# Mutations in an antibody Fv against a DUF4160 domain-containing protein

The target is a DUF4160 domain-containing protein from Selenomonas.

Target sequence (residues cited without a prefix): MPIISMFYGIKVYIYDERDGKHNKPHLHAYYADDEIVLDLEGNVMEGSLPRKKQALLIAWTMLHEEELKANYDLMLDGQLPFRIEPLK

Starting Fv (heavy chain H: and light chain L:, each numbered sequentially): VH: QVQLVQSGGEVKKPGASVKVSCKASGYTFTDDDISWVRQAPGQGLEWMGWIDPKEGVTNYEQKFQGRVTMTTDTSTGTAYMELRSLTSDDTAVYYCARRYWGEGYPAYEDYIDVWGQGTTVTVSS VL: DIQLTQSPDSLAVSLGERATINCKSSQSLPYNPGGNDDLAWYQQKPGQPPKLLIYWASTRESGVPDRFSGSGSGTDFTLTISSLQAEDVAVYYCQQNTPRTVTFGGGTKVDIK

Backbone model:
Amino acid sequence: MPIISMFYGIKVYIYDERDGKHNKPHLHAYYADDEIVLDLEGNVMEGSLPRKKQALLIAWTMLHEEELKANYDLMLDGQLPFRIEPLK
Amino acid sequence: QVQLVQSGGEVKKPGASVKVSCKASGYTFTDDDISWVRQAPGQGLEWMGWIDPKEGVTNYEQKFQGRVTMTTDTSTGTAYMELRSLTSDDTAVYYCARRYWGEGYPAYEDYIDVWGQGTTVTVSS
Amino acid sequence: DIQLTQSPDSLAVSLGERATINCKSSQSLPYNPGGNDDLAWYQQKPGQPPKLLIYWASTRESGVPDRFSGSGSGTDFTLTISSLQAEDVAVYYCQQNTPRTVTFGGGTKVDIK
Repeated sequence: MPIISMFYGIKVYIYDERDGKHNKPHLHAYYADDEIVLDLEGNVMEGSLPRKKQALLIAWTMLHEEELKANYDLMLDGQLPFRIEPLK
Repeated sequence: QVQLVQSGGEVKKPGASVKVSCKASGYTFTDDDISWVRQAPGQGLEWMGWIDPKEGVTNYEQKFQGRVTMTTDTSTGTAYMELRSLTSDDTAVYYCARRYWGEGYPAYEDYIDVWGQGTTVTVSS
Repeated sequence: DIQLTQSPDSLAVSLGERATINCKSSQSLPYNPGGNDDLAWYQQKPGQPPKLLIYWASTRESGVPDRFSGSGSGTDFTLTISSLQAEDVAVYYCQQNTPRTVTFGGGTKVDIK
């Protein structure tokens, strides 16, 4: 499964949920056993990460909003997403 | 020239522990995760878990929770897998393998691309 | 969790004939870039570690001969060897990732008839 960025142990993905419950553009991120879903503006839609890791992810999401939107559009068009620069 | 070179085979008694090493070269060790996979004689591949060398974060397969410890030494580029409380069912070839997140265009590719040569662990009474 | 079931367990095919190996997942895979799911195929010869053949269901790894092809989507995937060669005698495994876990199929042994 293609990963679009990783930093501080956080792995960030954009993928099509075939039975998807989410009606707006979003990303998935994982840290250890934790999962979170953010919209592309950094708002939490589902789940959580440890407080410090979650703050880092939200900051990164806000910094890369336009790239994330472009990646999401590529995914919807059936194309591979591209790398986004890791935090720091 | 990515390579994973593992420690030599071992013979252990039931109840002992084994620690297998996996020396990585040809890439930046902290860029990619290391998976450990075992294969009992005549059997299929069984994933044991992975470790993120950069953060030390691990994910273990449920079957091995509590018996396995995966660690790394980033200064030497070496991964370790320790399996405790061995039984004869643990007789297998143990592989380390790179879970590649690396330099694929356009995105990081997420698959196991490079395998170590395997370490045979024999548990006999 | 996702389980992968391979069929057949073993297969004997004449040199130059087509070999077909199936892999079925217990549920649809969560990622489908370009219409292909995140499923890989590995070849393992006796005494050797596995070698990656196919990733993303149908993408051939560098250096893998054209006679190897992958297809399928959703829950049903196929590895095809269009013209079996002597060096293709091996056990073949399908494999999938989630962000946290890795799952292998049970393997399919391919021999020359």

All structures and binding effects described here are computed predictions, and none has been measured.

## Round 1: H:D110N, L:S28R and L:Y31Q

With H:D110N, L:S28R and L:Y31Q, predicted binding is much weaker than for the starting design, which remains the template, the best design so far. Beforehand, H:D110 in CDR-H3 grazes M1, while in CDR-L1, L:S28 lies near R18 and L:Y31 brushes M1, P2, Y15, D16 and R18. The variant cannot be placed reliably on the target. An arginine beside R18 may be repelled, but no mutation is isolated.

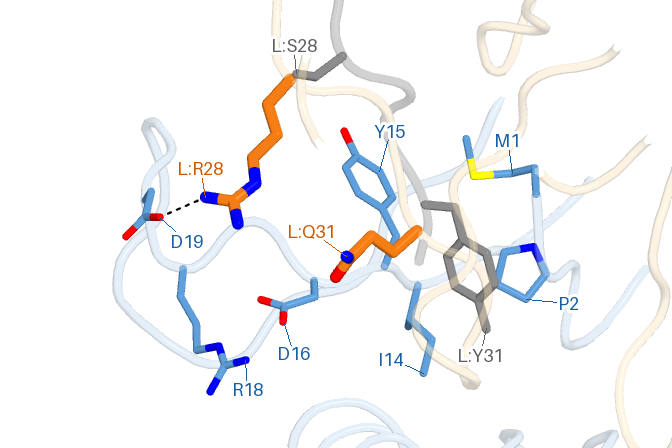
L:Y31Q and L:S28R near M1, Y15, D16 and R18, with old side chains in gray, new ones in orange and target residues in blue. Each close-up shows one of several predicted models, with close polar atoms joined by dashes; a bond that most other predictions lack is treated as absent in the text.

## Round 2: H:D52P and H:Y108E

Combining H:D52P and H:Y108E weakens predicted binding, and both are dropped. H:D52 in CDR-H2 only skims G9, whereas H:Y108 in CDR-H3 rests against I3, I4, S5 and R83 and shares a backbone hydrogen bond with I3. The variant's pose is uncertain. Glutamate may replace the ring poorly, or proline may distort CDR-H2.

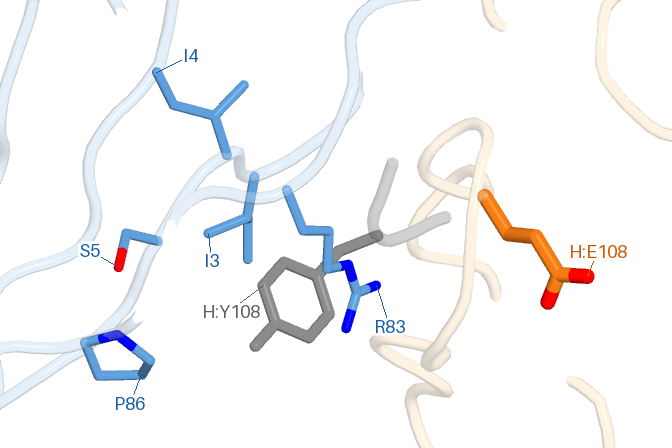
H:Y108E with I3, I4, S5 and R83.

## Round 3: H:E103S, L:P33K and L:R100K

H:E103S, L:P33K and L:R100K together give stronger predicted binding, and all enter the template. L:K33 exchanges the proline's contact with L80 for a salt bridge to D16. In CDR-L3, L:K100 stays against Y30 and D33 and adds a hydrogen bond to the D33 backbone. H:S103 gives up the glutamate's contact with R83. Nearby, L:S28 now hydrogen-bonds to R18 and L:P30 meets Y15. The new polar pairings plausibly contribute, though their shares are unknown.

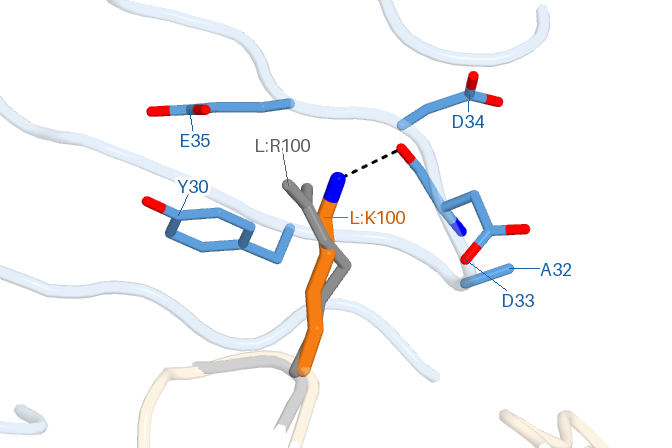
L:R100K with Y30, D33 and E35.

## Round 4: H:D33E, H:V57W and H:P106D

For H:D33E, H:V57W and H:P106D, predicted binding is weaker, so the template stands. H:E33 in CDR-H1 preserves the salt bridge to K11. H:W57 contacts G9, K11 and Y31, where valine met Y31 and A32. H:D106 loses the proline's contact with F82 and its backbone hydrogen bond to R83. That loss may be costly, as may the new proximity of H:R99 to the like-charged K11.

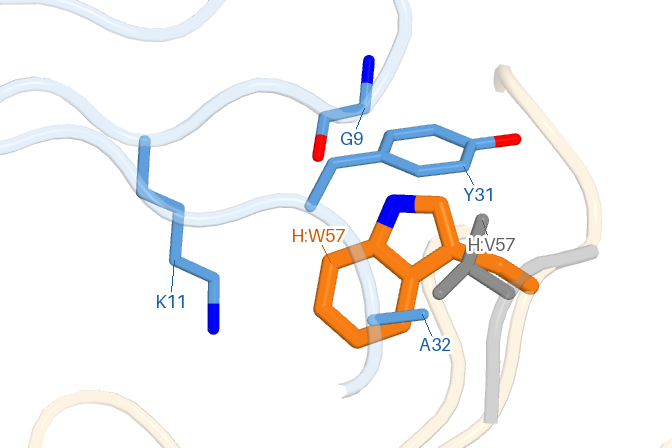
H:V57W with G9, K11, Y31 and A32.

## Round 5: L:S28T and L:N36F

L:S28T with L:N36F leaves predicted binding about the same, and neither is kept. In CDR-L1, L:F36 lies against P2, Q79 and L80, where asparagine only grazed L80. However, L:T28 loses the hydrogen bond to R18, and L:P30 leaves Y15. These gains and losses may cancel.

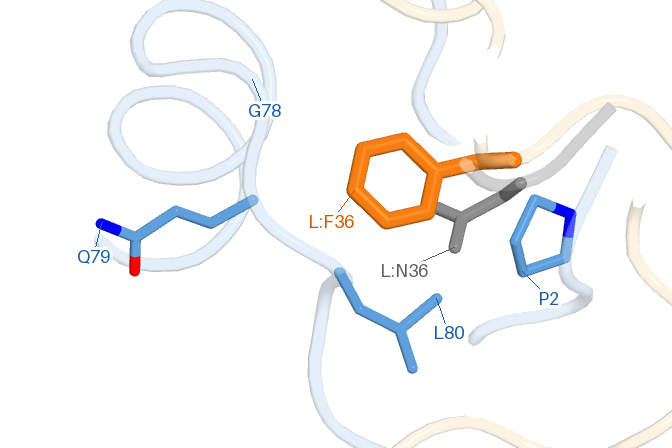
L:N36F with P2, Q79 and L80.

## Round 6: L:P99E

L:P99E alone makes predicted binding weaker and is discarded. The CDR-L3 proline nestles against M1, Y13 and Y30. Glutamate retains M1 and Y30 and hydrogen-bonds to Y15 and Y30, but loses Y13. Elsewhere, H:P106 parts from F82 and L:S28 loses its bond to R18. The new hydrogen bonds probably do not repay the cost of placing a charge among methionine and aromatic rings.

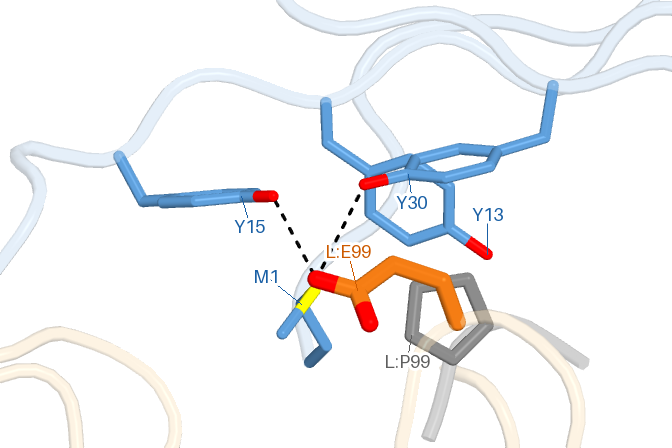
L:P99E with M1, Y13, Y15 and Y30.

## Round 7: H:A107G, L:N97A and L:K100R

When H:A107G, L:N97A and L:K100R are introduced, predicted binding weakens, and the template is unchanged. L:R100 forms a salt bridge with E35, and L:A97 remains at the edge of M1. H:G107 loses the alanine's contacts with L80 and P81, while its neighbours H:P106 and H:Y108 lose interactions with R83. Removing the methyl group may loosen CDR-H3 more than the salt bridge can offset.

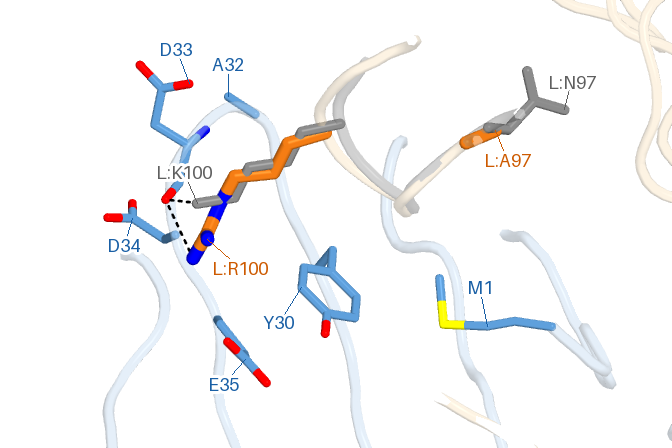
L:K100R and L:N97A with M1, Y30, D33 and E35.

## Round 8: L:Y31N, L:K33I and L:P99I

The set L:Y31N, L:K33I and L:P99I has little effect on predicted binding and is not adopted. L:N31 gives up the tyrosine's contacts with M1, P2 and Y15, and L:S28 loses its bond to R18. L:I33 trades the D16 salt bridge for contacts with Y15, M75 and L80, which may compensate. L:I99 keeps the proline's partners, suggesting that this site accepts another nonpolar residue.

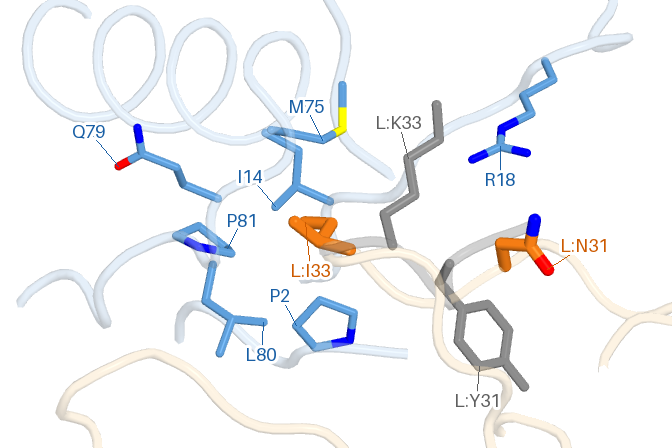
L:K33I and L:Y31N with P2, R18, M75 and L80.

## Round 9: H:D33V, H:Y108D and L:P99I

With H:D33V, H:Y108D and L:P99I, predicted binding becomes much weaker, and all are rejected. No dependable pose emerges. Valine cannot form the salt bridge from H:D33 to K11, and aspartate lacks the ring that H:Y108 lays against I3 and R83. Because L:P99I is tolerated in round 8, the heavy-chain mutations are the likelier causes.

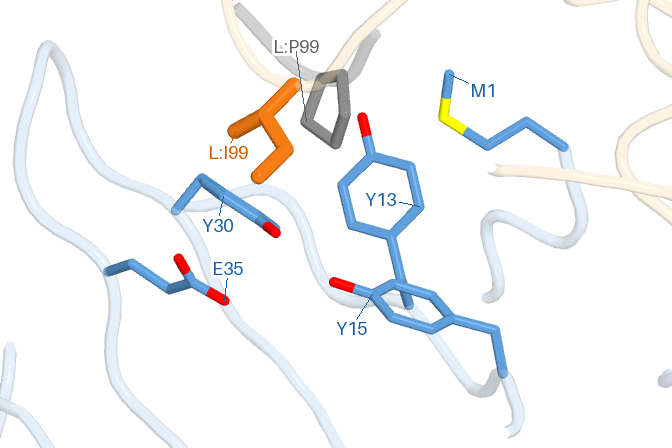
L:P99I, with the variant laid onto the earlier design's pose, beside M1, Y13, Y15 and Y30.

## Round 10: H:P106V

H:P106V by itself strengthens predicted binding and joins the template. Proline contacted F82 and bonded to the R83 backbone; valine sits against L80. The surrounding loop adjusts, so that H:W101 and H:Y105 hydrogen-bond to R83 through their backbones and H:A107 reaches I4. The gain comes despite lost contacts from H:E55 to K53, H:Y108 to R83 and L:W56 to L80. Valine probably lets CDR-H3 settle better while keeping a nonpolar group at this patch.

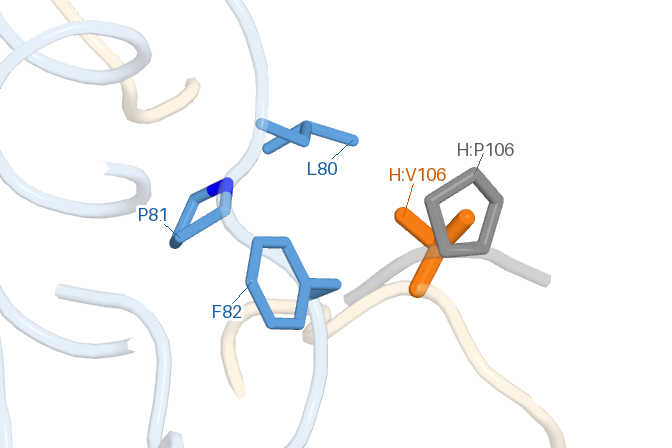
H:P106V with L80, P81 and F82.

## Round 11: H:R99D and L:P30R

After H:R99D and L:P30R, predicted binding is stronger, and the pair is carried forward. Neither new side chain holds a lasting contact with the target, and L:R30 gives up the proline's contacts with M1 and Y15. L:Y31 now meets M1 and L:N32 hydrogen-bonds to the I14 backbone, but H:N59 loses a bond to D33, H:E109 a bond to M1, and L:S28 its contact with R18. These changes do not clearly explain the gain.

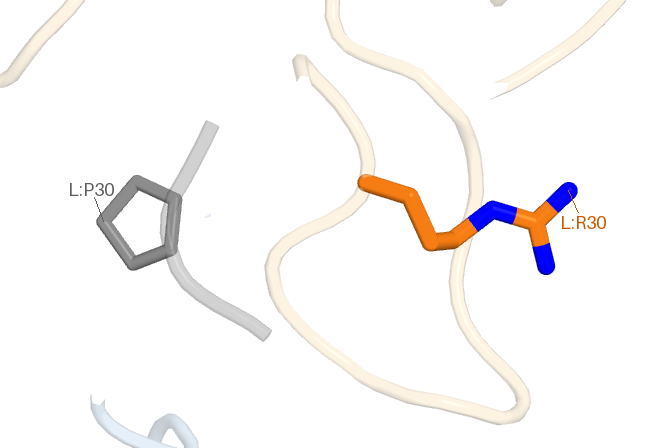
L:P30R, with the old binder laid onto the new pose and no target residue close enough to draw.

## Round 12: H:Y105P and H:Y108R

H:Y105P plus H:Y108R yields similar predicted binding, so the template is retained. H:P105 preserves the backbone hydrogen bond with R83 but loses F82, and L:K100 loses a salt bridge it has formed with E35. H:Y108 by now leans on L80 rather than I3, and arginine does the same. In this pose, neither ring appears essential.

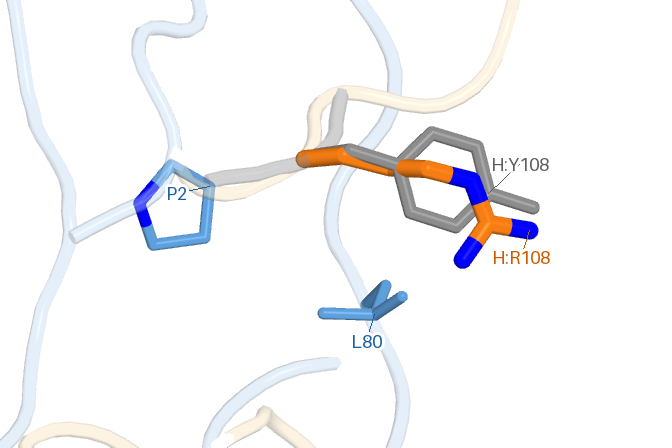
H:Y108R with P2 and L80.

## Round 13: H:E55Y, H:N59F and H:G104K

Under H:E55Y, H:N59F and H:G104K, predicted binding hardly changes, and none is kept. In CDR-H2, H:Y55 adds F7 and a bond to the Y8 backbone to the existing Y8 and G9 contacts. H:F59 exchanges a hydrogen bond to A32 for contact with D33. H:K104 stays peripheral, although the backbone bond to R83 moves from H:G102 to H:S103 and H:Y105 leaves F82. The larger side chains bring no evident net benefit.

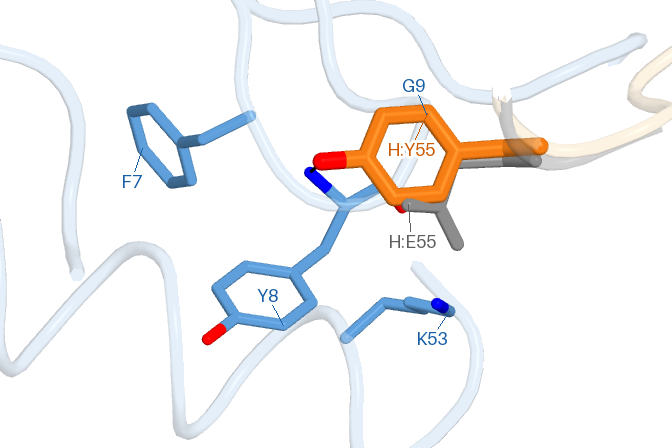
H:E55Y with F7, Y8, G9 and K53.

## Round 14: H:D52E, H:N59L and L:N32I

Together, H:D52E, H:N59L and L:N32I make predicted binding stronger and are taken into the template. L:N32 touched Y15 and bonded to the I14 backbone; isoleucine instead fits among P2, Y15, M75, G78 and P81, and L:G34 gains a backbone hydrogen bond with G78. H:L59 trades the A32 bond for contact with D33, while H:E52 only skims M6 and G9. Filling the largely nonpolar site is the most plausible benefit, though L:N32I is not tested alone.

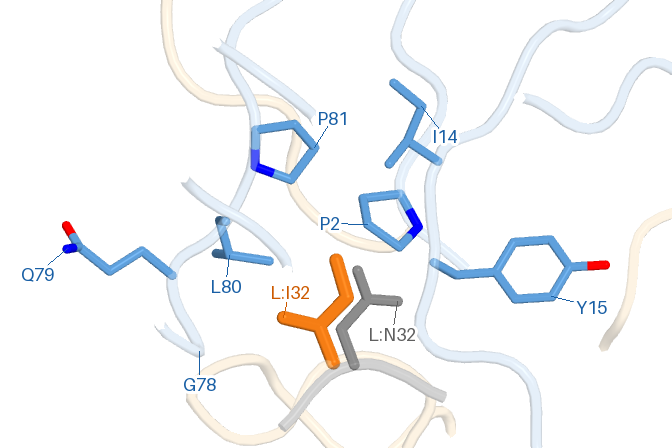
L:N32I with P2, I14, Y15, G78 and P81.

## Round 15: H:G102W

H:G102W leaves predicted binding essentially level and is not retained. Both residues hydrogen-bond to R83 through the backbone, and the indole finds no partner of its own, which may explain the lack of effect. L:I32 gains L80, while H:W101 loses its bond to R83.

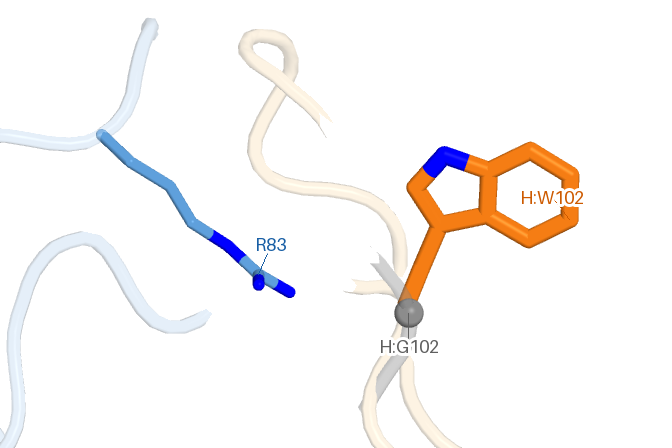
H:G102W with R83.

## Round 16: H:V106D and L:N36F

Pairing H:V106D with L:N36F results in weaker predicted binding, and the template stays. H:V106 lies against L80 and F82, whereas aspartate disengages from the target. L:F36 makes fuller contact with L80, but L:I32 loses Y15. Since L:N36F appears in the neutral round 5 and H:D106 in the weaker round 4, a charge beside this nonpolar patch is the likelier cause.

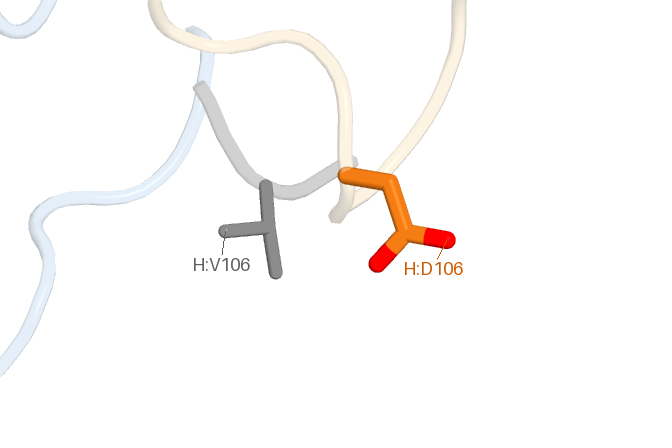
H:V106D, with the old binder laid onto the new pose and no target residue near enough to show.

## The resulting design

The best design is the round 14 template, carrying H:D52E, H:N59L, H:R99D, H:E103S, H:P106V, L:P30R, L:N32I, L:P33K and L:R100K. Its modelled interface is confident, and its predicted binding is much stronger than at the start.

Final Fv: VH: QVQLVQSGGEVKKPGASVKVSCKASGYTFTDDDISWVRQAPGQGLEWMGWIEPKEGVTLYEQKFQGRVTMTTDTSTGTAYMELRSLTSDDTAVYYCARDYWGSGYVAYEDYIDVWGQGTTVTVSS VL: DIQLTQSPDSLAVSLGERATINCKSSQSLRYIKGGNDDLAWYQQKPGQPPKLLIYWASTRESGVPDRFSGSGSGTDFTLTISSLQAEDVAVYYCQQNTPKTVTFGGGTKVDIK

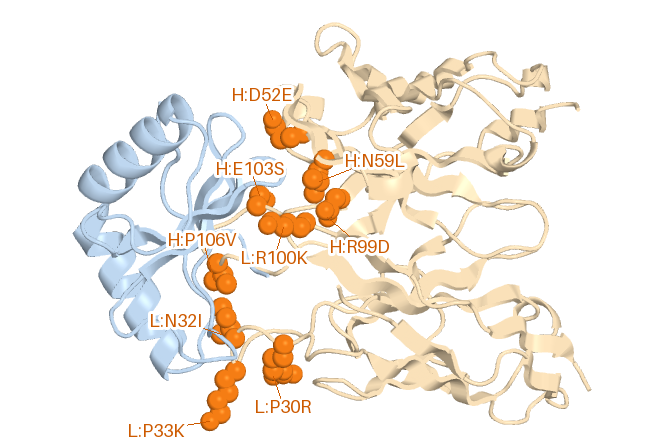
The whole final complex, with the target in pale blue, the binder in pale orange and side chains that differ from the start as orange spheres.

## What the predictions favor against this target

The predictions favor modest nonpolar side chains at the target's hydrophobic sites: valine at H:106 against L80 and F82, alanine at H:107 against I4 and P81, isoleucine at L:32 among P2, Y15, M75 and P81, and proline or perhaps isoleucine at L:99 against M1, Y13 and Y30. Only H:106 and L:99 have support from single mutations.

Backbone hydrogen bonds from H:W101, H:G102 and H:Y105 hold R83, so loop shape probably matters more there than added bulk. H:W101 also covers I3 and K11, and L:Y31 engages M1, D16 and R18. Charges appear best placed opposite complementary partners, as with H:D33 at K11 and L:K100 at E35.

The predictions argue against glutamate at L:99 and, less directly, aspartate at H:106. Acidic residues at H:108, glycine at H:107 and replacements of H:D33 also accompany weaker predicted binding, though always alongside other mutations. Larger aromatics at H:55, H:102 and L:36 show no net gain in the variants tried.